# Reading a PhaE minibinder, mutation by mutation

The target is poly(3-hydroxyalkanoate) polymerase subunit PhaE from Methanobrevibacter: MDGRLDIDSFEKAINGLNKNLYDVGALFQANMPLLASEASQAAKENCVNKMADRVDERLDSFRENYGYYNDFYEKLKENVKNDTIENPEEYDVFLEHASNTFPKYIDELGQTIDSLSGIPIRTEKFDSTMRELGSIIENFRFDFKRTLTVADVYKVQKEMKSQE

The starting design is a 74-residue minibinder: SRRRKRRLILAYLRSDEFWDRYWDGPEARAFFERQSSGGASLVKLERFAEIVLESDEDMTADEIFALLERLIEE

Co-folded model of the target and the binder:
């Protein structure tokens, strides 16, 4: 059983997620003035369909980064559960991430999900794409909650062992 | 007895029962969605460990496991 945590792969997944979210946010910000304006319904529907195309182009990258994160999570959980940790310094780096950034990510991902429902113009194409994006983002959010708890188990285990 | 209690806590945190019930079991997602900070958060696990270790009573493994379940369900 491989007992090594790959912090570089974790950071790649997180950086990829952050880039994906930034690109979608920038896309939305660029188009919200038209959607909030007196433009025709047809123009607004064309706008959201084009937004959906741009999000759709990014869905594979979201899925790929989620896959990297899920692999990281399963490895982290397996090693904490089985006490097979070989590189504790990388686990300490991860604990710092969990303590300092994961509550913020959980909140930001929740806000992102909320903002998807706030866009005022709907088409079947846009709704389908946003539902898929929302599912991916909620899976990240859920996995961050689980990962924070795994980190908490590791911290308690470490404290118990050090008192021996 | 304090050393024995530490070993029981560590054995439970490594057990399939713990991980299947709260993280990987069929209803784990619904469980985490009900929690504001996640299932077995550090605050609850530290409280669990404190209660077990500070108790004057000899606790059985079953009593220790039931305690964590109650704290997590809060």
């Amino acid at each position: 059983m491989d007992g090594r945590l790959d912090i570089d792969s974790f950071e790649k997944a997180i950086n990829g997620l952050n880039k994906n979210l930034y690109d979608v946010g920038a896309l939305f910000q660029a188009n919200m003035p038209l959607l909030a304006s007196e433009a025709s319904q047809a123009a607004k529907e064309n706008c959201v369909n084009k937004m959906a195309d741009r999000v759709d182009e990014r869905l594979d990258s979201f899925r790929e980064n989620y896959g990297y994160y899920n692999d990281f999570y399963e490895k982290l959980k397996e090693n904490v559960k089985n006490d097979t940790i070989e590189n504790p310094e990388e686990y300490d780096v991860f604990l710092e991430h969990a303590s300092n950034t994961f509550p913020k990510y959980i909140d930001e991902l929740g806000q992102t999900i909320d903002s998807l429902s706030g866009i005022p113009i709907r088409t079947e194409k846009f709704d389908s794409t946003m539902r898929e994006l929302g599912s991916i983002i909620e899976n990240f959010r859920f996995d961050f909650k689980r990962t924070l708890t795994v980190a908490d188990v590791y911290k308690v285990q470490k404290e118990m062992k050090s008192q021996e | 007895s304090r050393r024995r209690k530490r070993r029981l806590i560590l054995a439970y945190l490594r057990s399939d029962e713990f991980w299947d019930r709260y993280w990987d079991g069929p209803e784990a997602r619904a469980f985490f969605e009900r929690q504001s900070s996640g299932g077995a958060s550090l605050v609850k696990l530290e409280r669990f460990a404190e209660i077990v270790l500070e108790s004057d009573e000899d606790m059985t493994a079953d009593e220790i496991f039931a305690l964590l379940e109650r704290l997590i369900e809060e």

The site is mostly helical. One stretch of the target runs from F142 to Q163, mixing nonpolar V150, V153, V156 and M160 with polar R146, T149 and D152. Another supplies K77, V80, K81 and the loop residue D83. All structures and changes in binding here come from computation, not measurement.

## L10I

Q: Binder L10, in helix 1, rests against target Q157 and M160. Does its isomer, isoleucine, behave differently?

A: Predicted binding is about the same, so leucine stays. I10 keeps M160 and loses Q157, a contact that seems dispensable here.

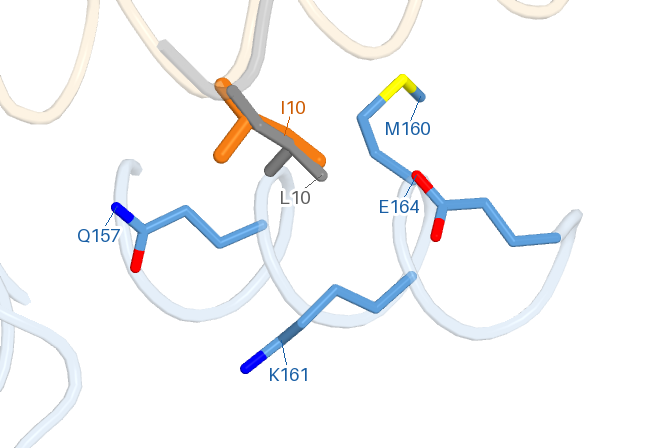
L10I near target Q157 and M160, with the old side chain gray, the new one orange and target residues blue. Throughout, dashed lines are the polar contacts of just the one model drawn; a bond that most other predictions lack is treated as absent in the text.

## R14E

Q: Binder R14, in helix 1, touches target K81 and forms a salt bridge with D83, but sits near positive K161. What does reversing its charge do?

A: The modelled interaction hardly changes, and arginine is kept. E14 loses the bridge and approaches negative D83, perhaps offset by ending the repulsion from K161.

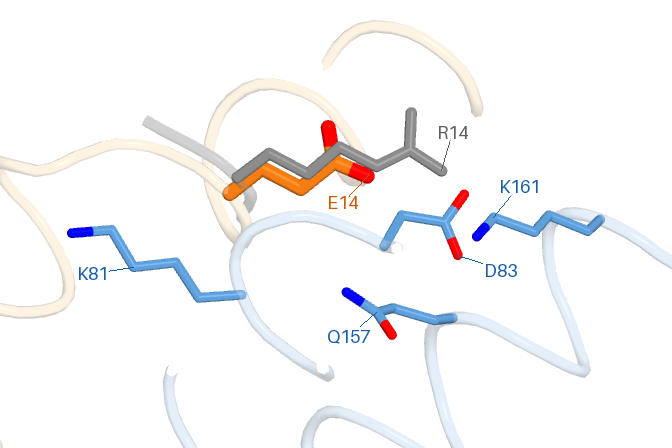
R14E with target K81, D83 and K161.

## L13A

Q: Binder L13, in helix 1, nestles against target V153 and V156. What happens with alanine?

A: This mutant is expected to be a weaker binder. A13 only grazes V153, probably leaving nonpolar surface poorly covered.

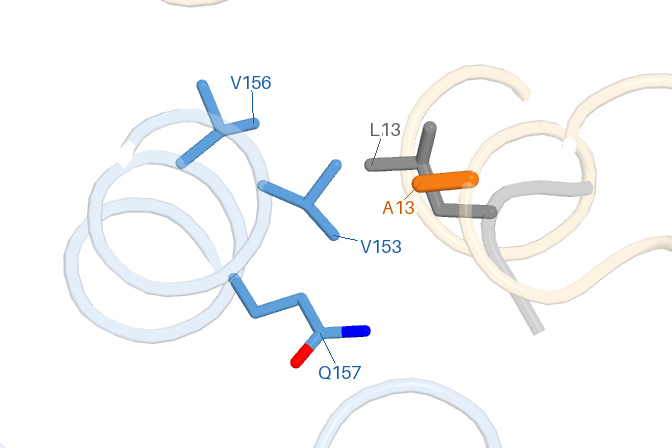
L13A beside target V153 and V156.

## R29N

Q: In binder helix 3, R29 lies against target F142. How does asparagine compare?

A: The two come out about level in the prediction, so arginine remains. N29 scarcely reaches F142, suggesting that this contact contributes little.

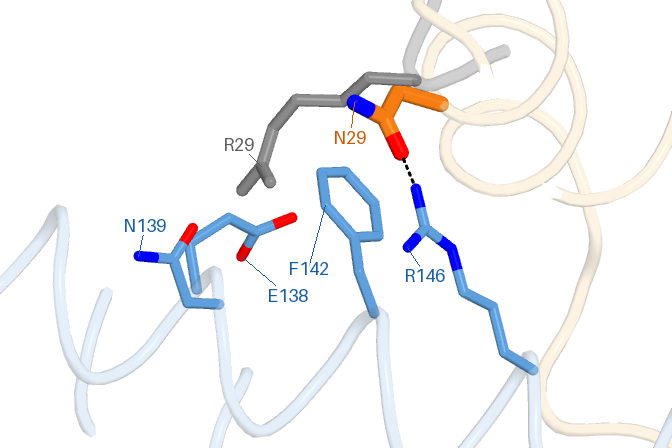
R29N near target N139 and F142.

## L13K

Q: What if binder L13, against target V153 and V156, becomes lysine?

A: The mutation is predicted to weaken binding greatly. No reliable bound arrangement emerges, but burying a charge against valines would plausibly be costly.

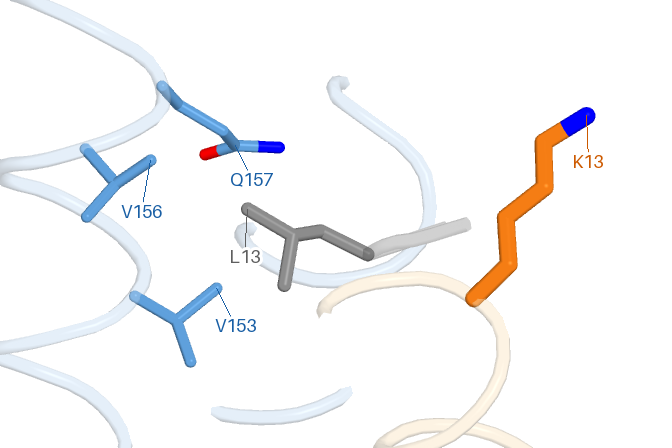
L13K with target V153, V156 and Q157.

## G38P

Q: Binder G38 sits in a loop without consistent target contact. What does proline do there?

A: Predicted binding barely moves, and glycine stays. P38 meets target P103, apparently for little net benefit.

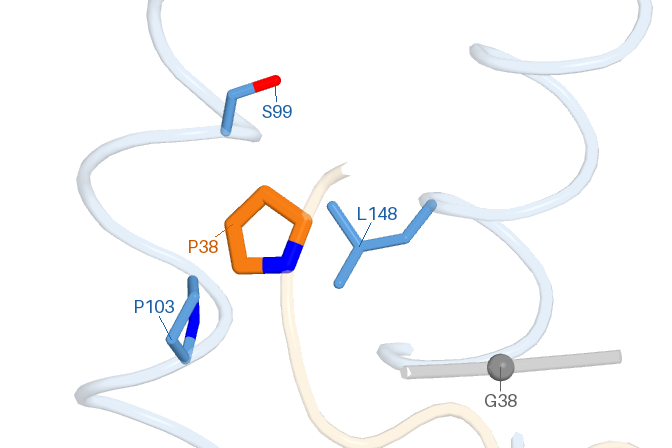
G38P near target P103, with the old binder overlaid on the new pose.

## I9Y

Q: Binder I9, in helix 1, leans on target M160. How does tyrosine fare?

A: It comes out behind in the prediction. Y9 touches target V156 as well as M160, so the contacts alone do not explain the result.

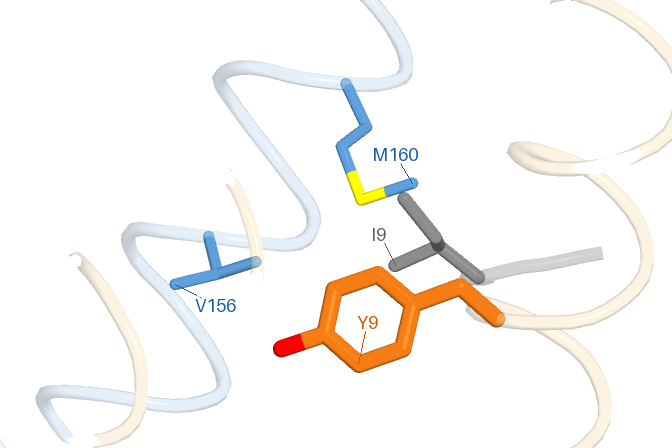
I9Y beside target V156 and M160.

## F32Q

Q: In binder helix 3, F32 contacts target F142, R146 and T149. What follows from swapping it for glutamine?

A: The modelled interaction gets stronger, making this the best design so far. Q32 keeps F142 and R146, while binder L42 picks up target T149 and binder L45 reaches target V156. An amide may suit this partly polar patch better than a hydrophobic ring.

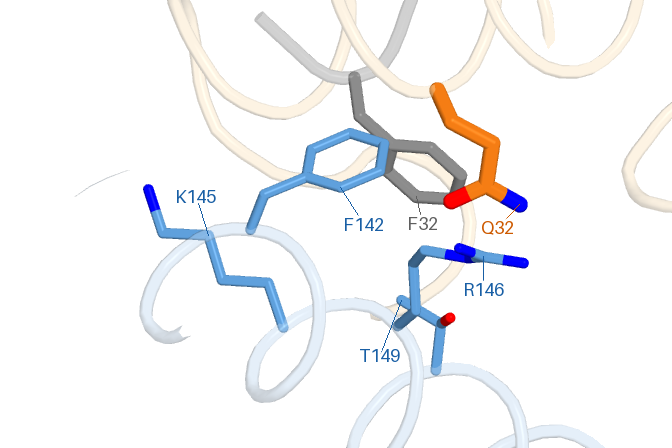
F32Q with target F142, R146 and T149.

## R6K

Q: With F32Q carried forward, binder R6 in helix 1 touches target M160 and Q163, hydrogen bonding to the latter. How does lysine compare?

A: Lysine is predicted to weaken binding. K6 retains M160 and the hydrogen bond but packs less against Q163, and the contacts just gained by binder L42 and L45 disappear. Arginine's broader tip may help seat the binder.

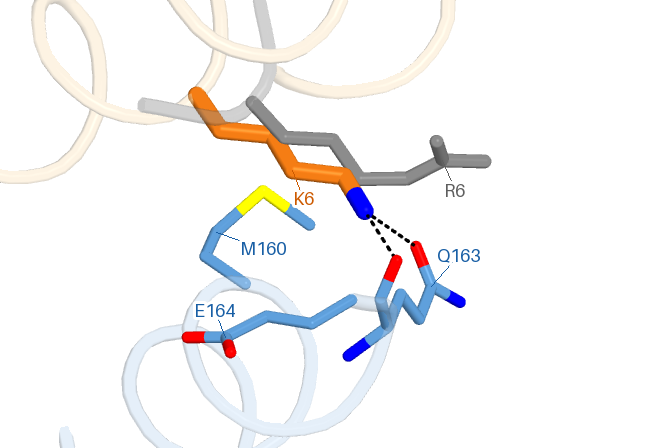
R6K near target M160, Q163 and E164.

## S36I

Q: Binder loop residue S36 just brushes target K145. What does isoleucine change?

A: The mutant comes out behind in the prediction. I36 settles against K145, but binder R6 loses its hydrogen bond to target Q163, and binder L45 leaves target V156. The local gain may disturb the wider fit.

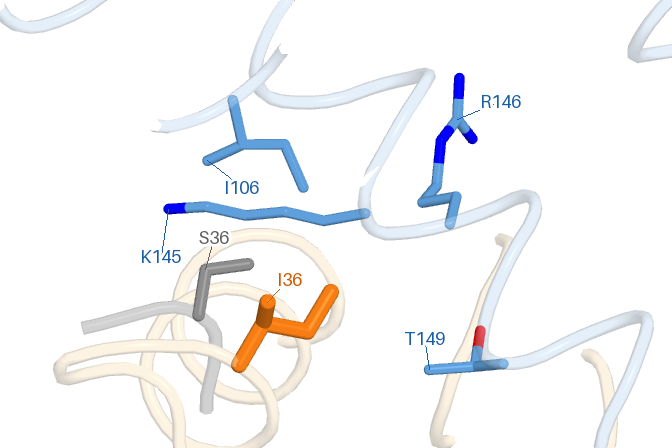
S36I near target K145, with the old binder overlaid on the new pose.

## S41F

Q: Binder S41, in helix 4, has no lasting contact with the target. What happens with phenylalanine?

A: This mutant is expected to be a much stronger binder, and F32Q/S41F becomes the best design so far. F41 lies against target T149 and D152, while binder W23 and Q32 gain hydrogen bonds to T149. The ring probably fills unused space and helps settle nearby side chains.

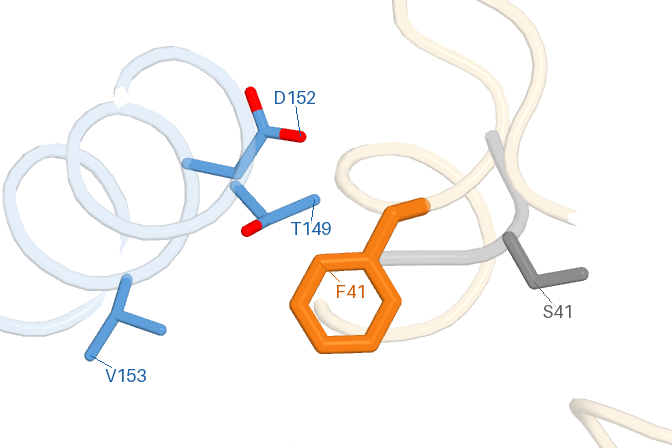
S41F near target T149 and D152, with the old binder overlaid on the new pose.

## F65V

Q: Binder F65, in helix 5, makes no regular target contact. Does changing it to valine matter?

A: The prediction is essentially unchanged, so phenylalanine stays. V65 also lies outside the interface, which likely explains the tie.

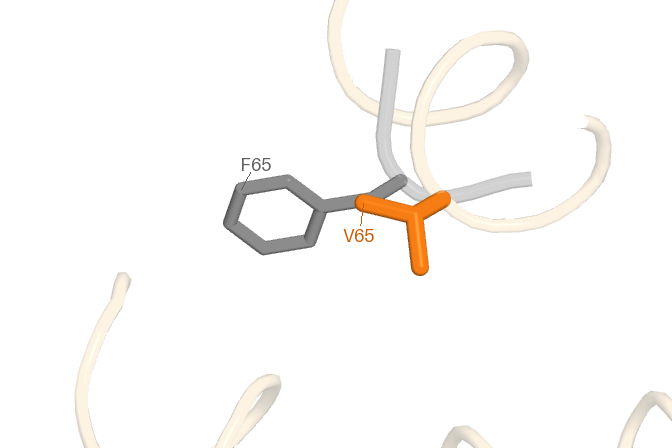
F65V, with no target residue close enough to draw.

## Q32L

Q: Binder Q32 now touches target F142, R146 and T149, hydrogen bonding to the threonine. How does leucine fare?

A: The modelled interaction gets much weaker. L32 keeps those neighbours but cannot form the hydrogen bond, and binder W23 loses its backbone hydrogen bond with target R146. Polarity appears to matter here.

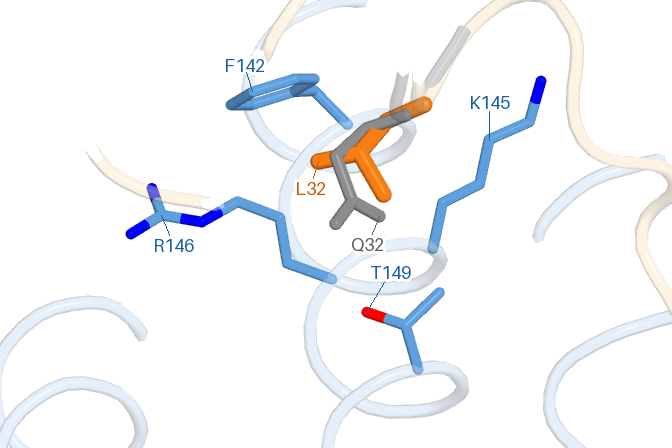
Q32L beside target F142, R146 and T149.

## Q32I

Q: What about isoleucine in place of binder Q32, against the same target patch?

A: It is predicted to weaken binding. I32 adds contact with target K145 but lacks the T149 hydrogen bond. Phenylalanine, leucine and isoleucine all trail glutamine, suggesting a preference for a polar side chain.

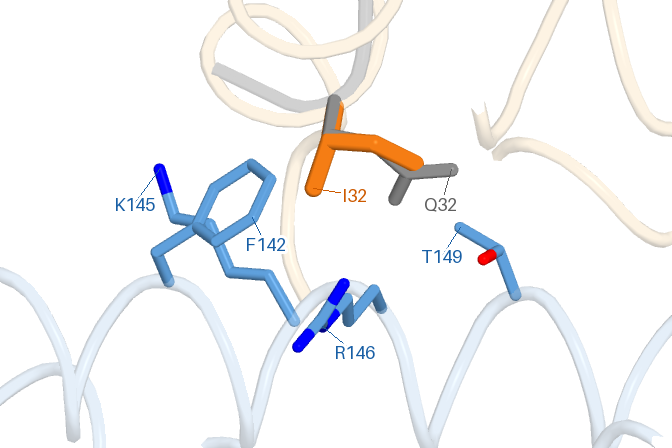
Q32I with target F142, K145, R146 and T149.

## W19M

Q: In binder helix 2, W19 spans target K77, V80, K81, V150 and V153. What does methionine do in its place?

A: The mutant comes out far behind in the prediction. M19 keeps the lysines and loses the valines, probably because it lacks the breadth to bridge both target helices.

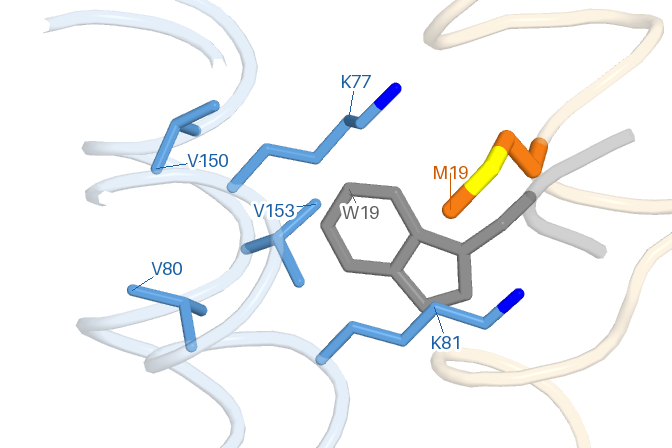
W19M among target K77, V80, K81, V150 and V153.

## W19H

Q: How does histidine, another aromatic residue, compare with binder W19 among those target lysines and valines?

A: A much weaker binder is expected. H19 touches the lysines and hydrogen bonds to target K77, but it also loses the valines. A polar bond seems a poor substitute for broad hydrophobic contact.

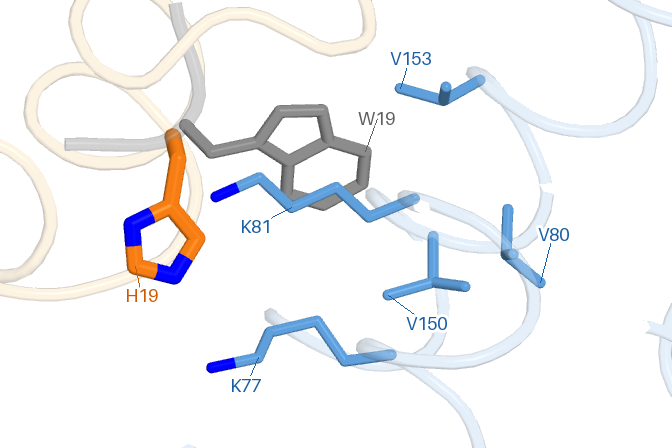
W19H among target K77, V80, K81, V150 and V153.

## L45F

Q: Binder L45, in helix 4, sits against target D152, V153 and V156. What is the effect of phenylalanine?

A: It is predicted to weaken binding sharply. F45 retains only V156, and binder F41 trades target T149 for V153. The larger ring may crowd its neighbour out of position.

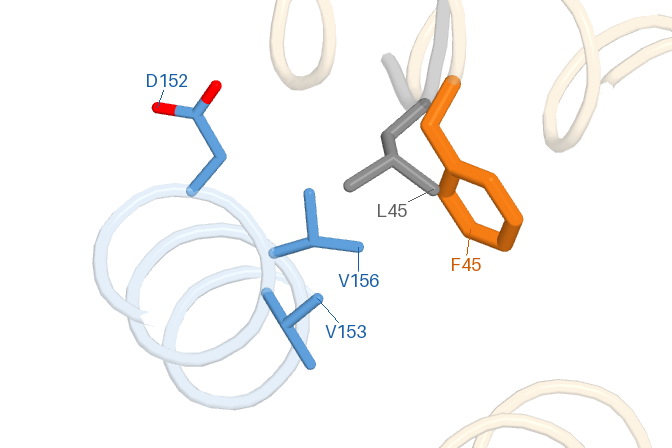
L45F beside target D152, V153 and V156.

## W23F

Q: Binder W23, in helix 2, touches target K77, R146, T149, V150 and V153, with a hydrogen bond to T149 and a backbone one to R146. What happens with phenylalanine?

A: The mutant comes out ahead in the prediction, and W23F joins the best design so far. F23 gives up K77 and the T149 hydrogen bond but keeps the rest. Binder D24 gains a salt bridge with target R146, and binder Q32 a backbone hydrogen bond with target K145. The smaller ring may let these partners draw closer.

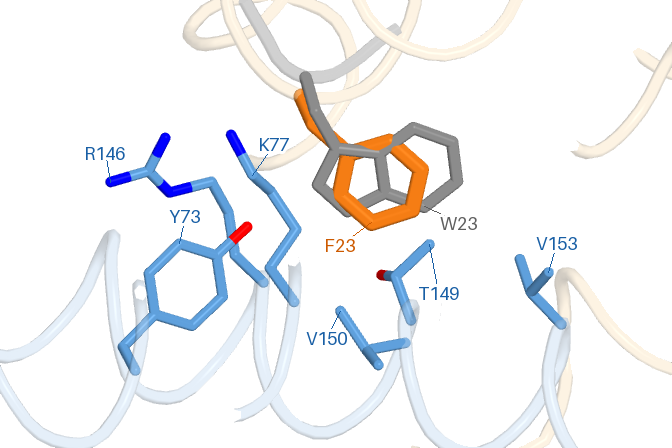
W23F with target K77, R146, T149, V150 and V153.

## A49Y

Q: Binder A49, in helix 4, touches target M160. What does tyrosine change?

A: The modelled interaction gets weaker. Y49 keeps M160, reaches target V156 and E159, and hydrogen bonds to the latter. These added contacts leave the decline unexplained.

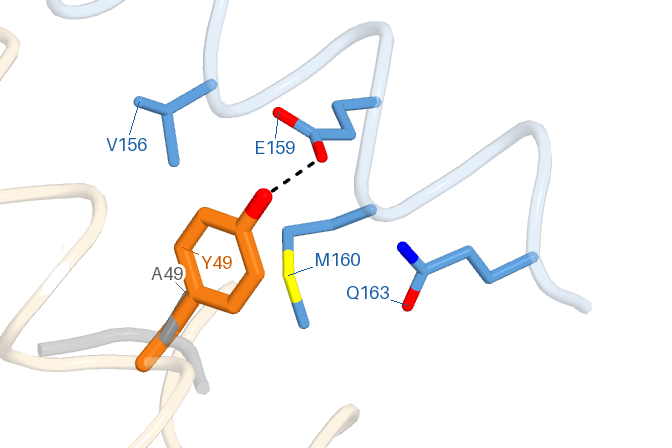
A49Y near target V156, E159 and M160.

## W23F/F32Q/S41F

The best design overall carries W23F/F32Q/S41F and is expected to be a much stronger binder than the start. Its sequence is: SRRRKRRLILAYLRSDEFWDRYFDGPEARAFQERQSSGGAFLVKLERFAEIVLESDEDMTADEIFALLERLIEE

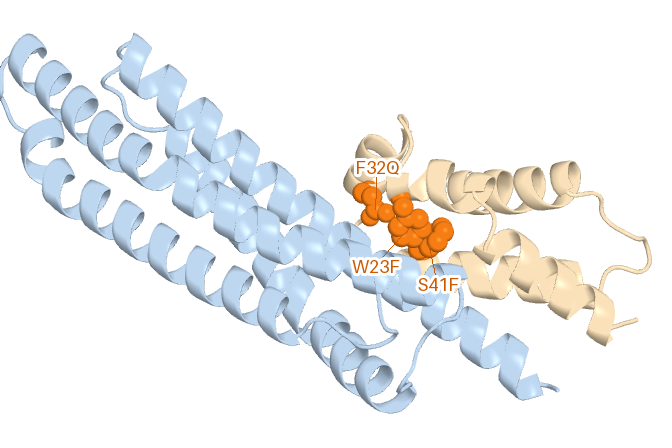
The final complex, with the target pale blue, the binder pale orange and the W23F/F32Q/S41F side chains as orange spheres.

## What this target wants

The predictions favor a hydrophobic core with carefully matched side-chain sizes. On the binder, that means tryptophan at 19 to bridge the target helices, leucines at 13 and 45 against the target's valines, and phenylalanines at 23 and 41 around target T149.

Beside that core, they favor binder Q32, whose amide can hydrogen bond to target T149, and arginine over lysine at binder position 6. Binder positions 10, 14, 29, 38 and 65 each tolerate the substitution tried.

They disfavor shrinking or charging binder L13, smaller side chains at 19, hydrophobic ones at 32, isoleucine at 36, and the aromatic rings tried at 9, 45 and 49. Several of these mutants add contacts yet are predicted to bind more weakly, so a side chain is best judged by how the whole interface fits around it.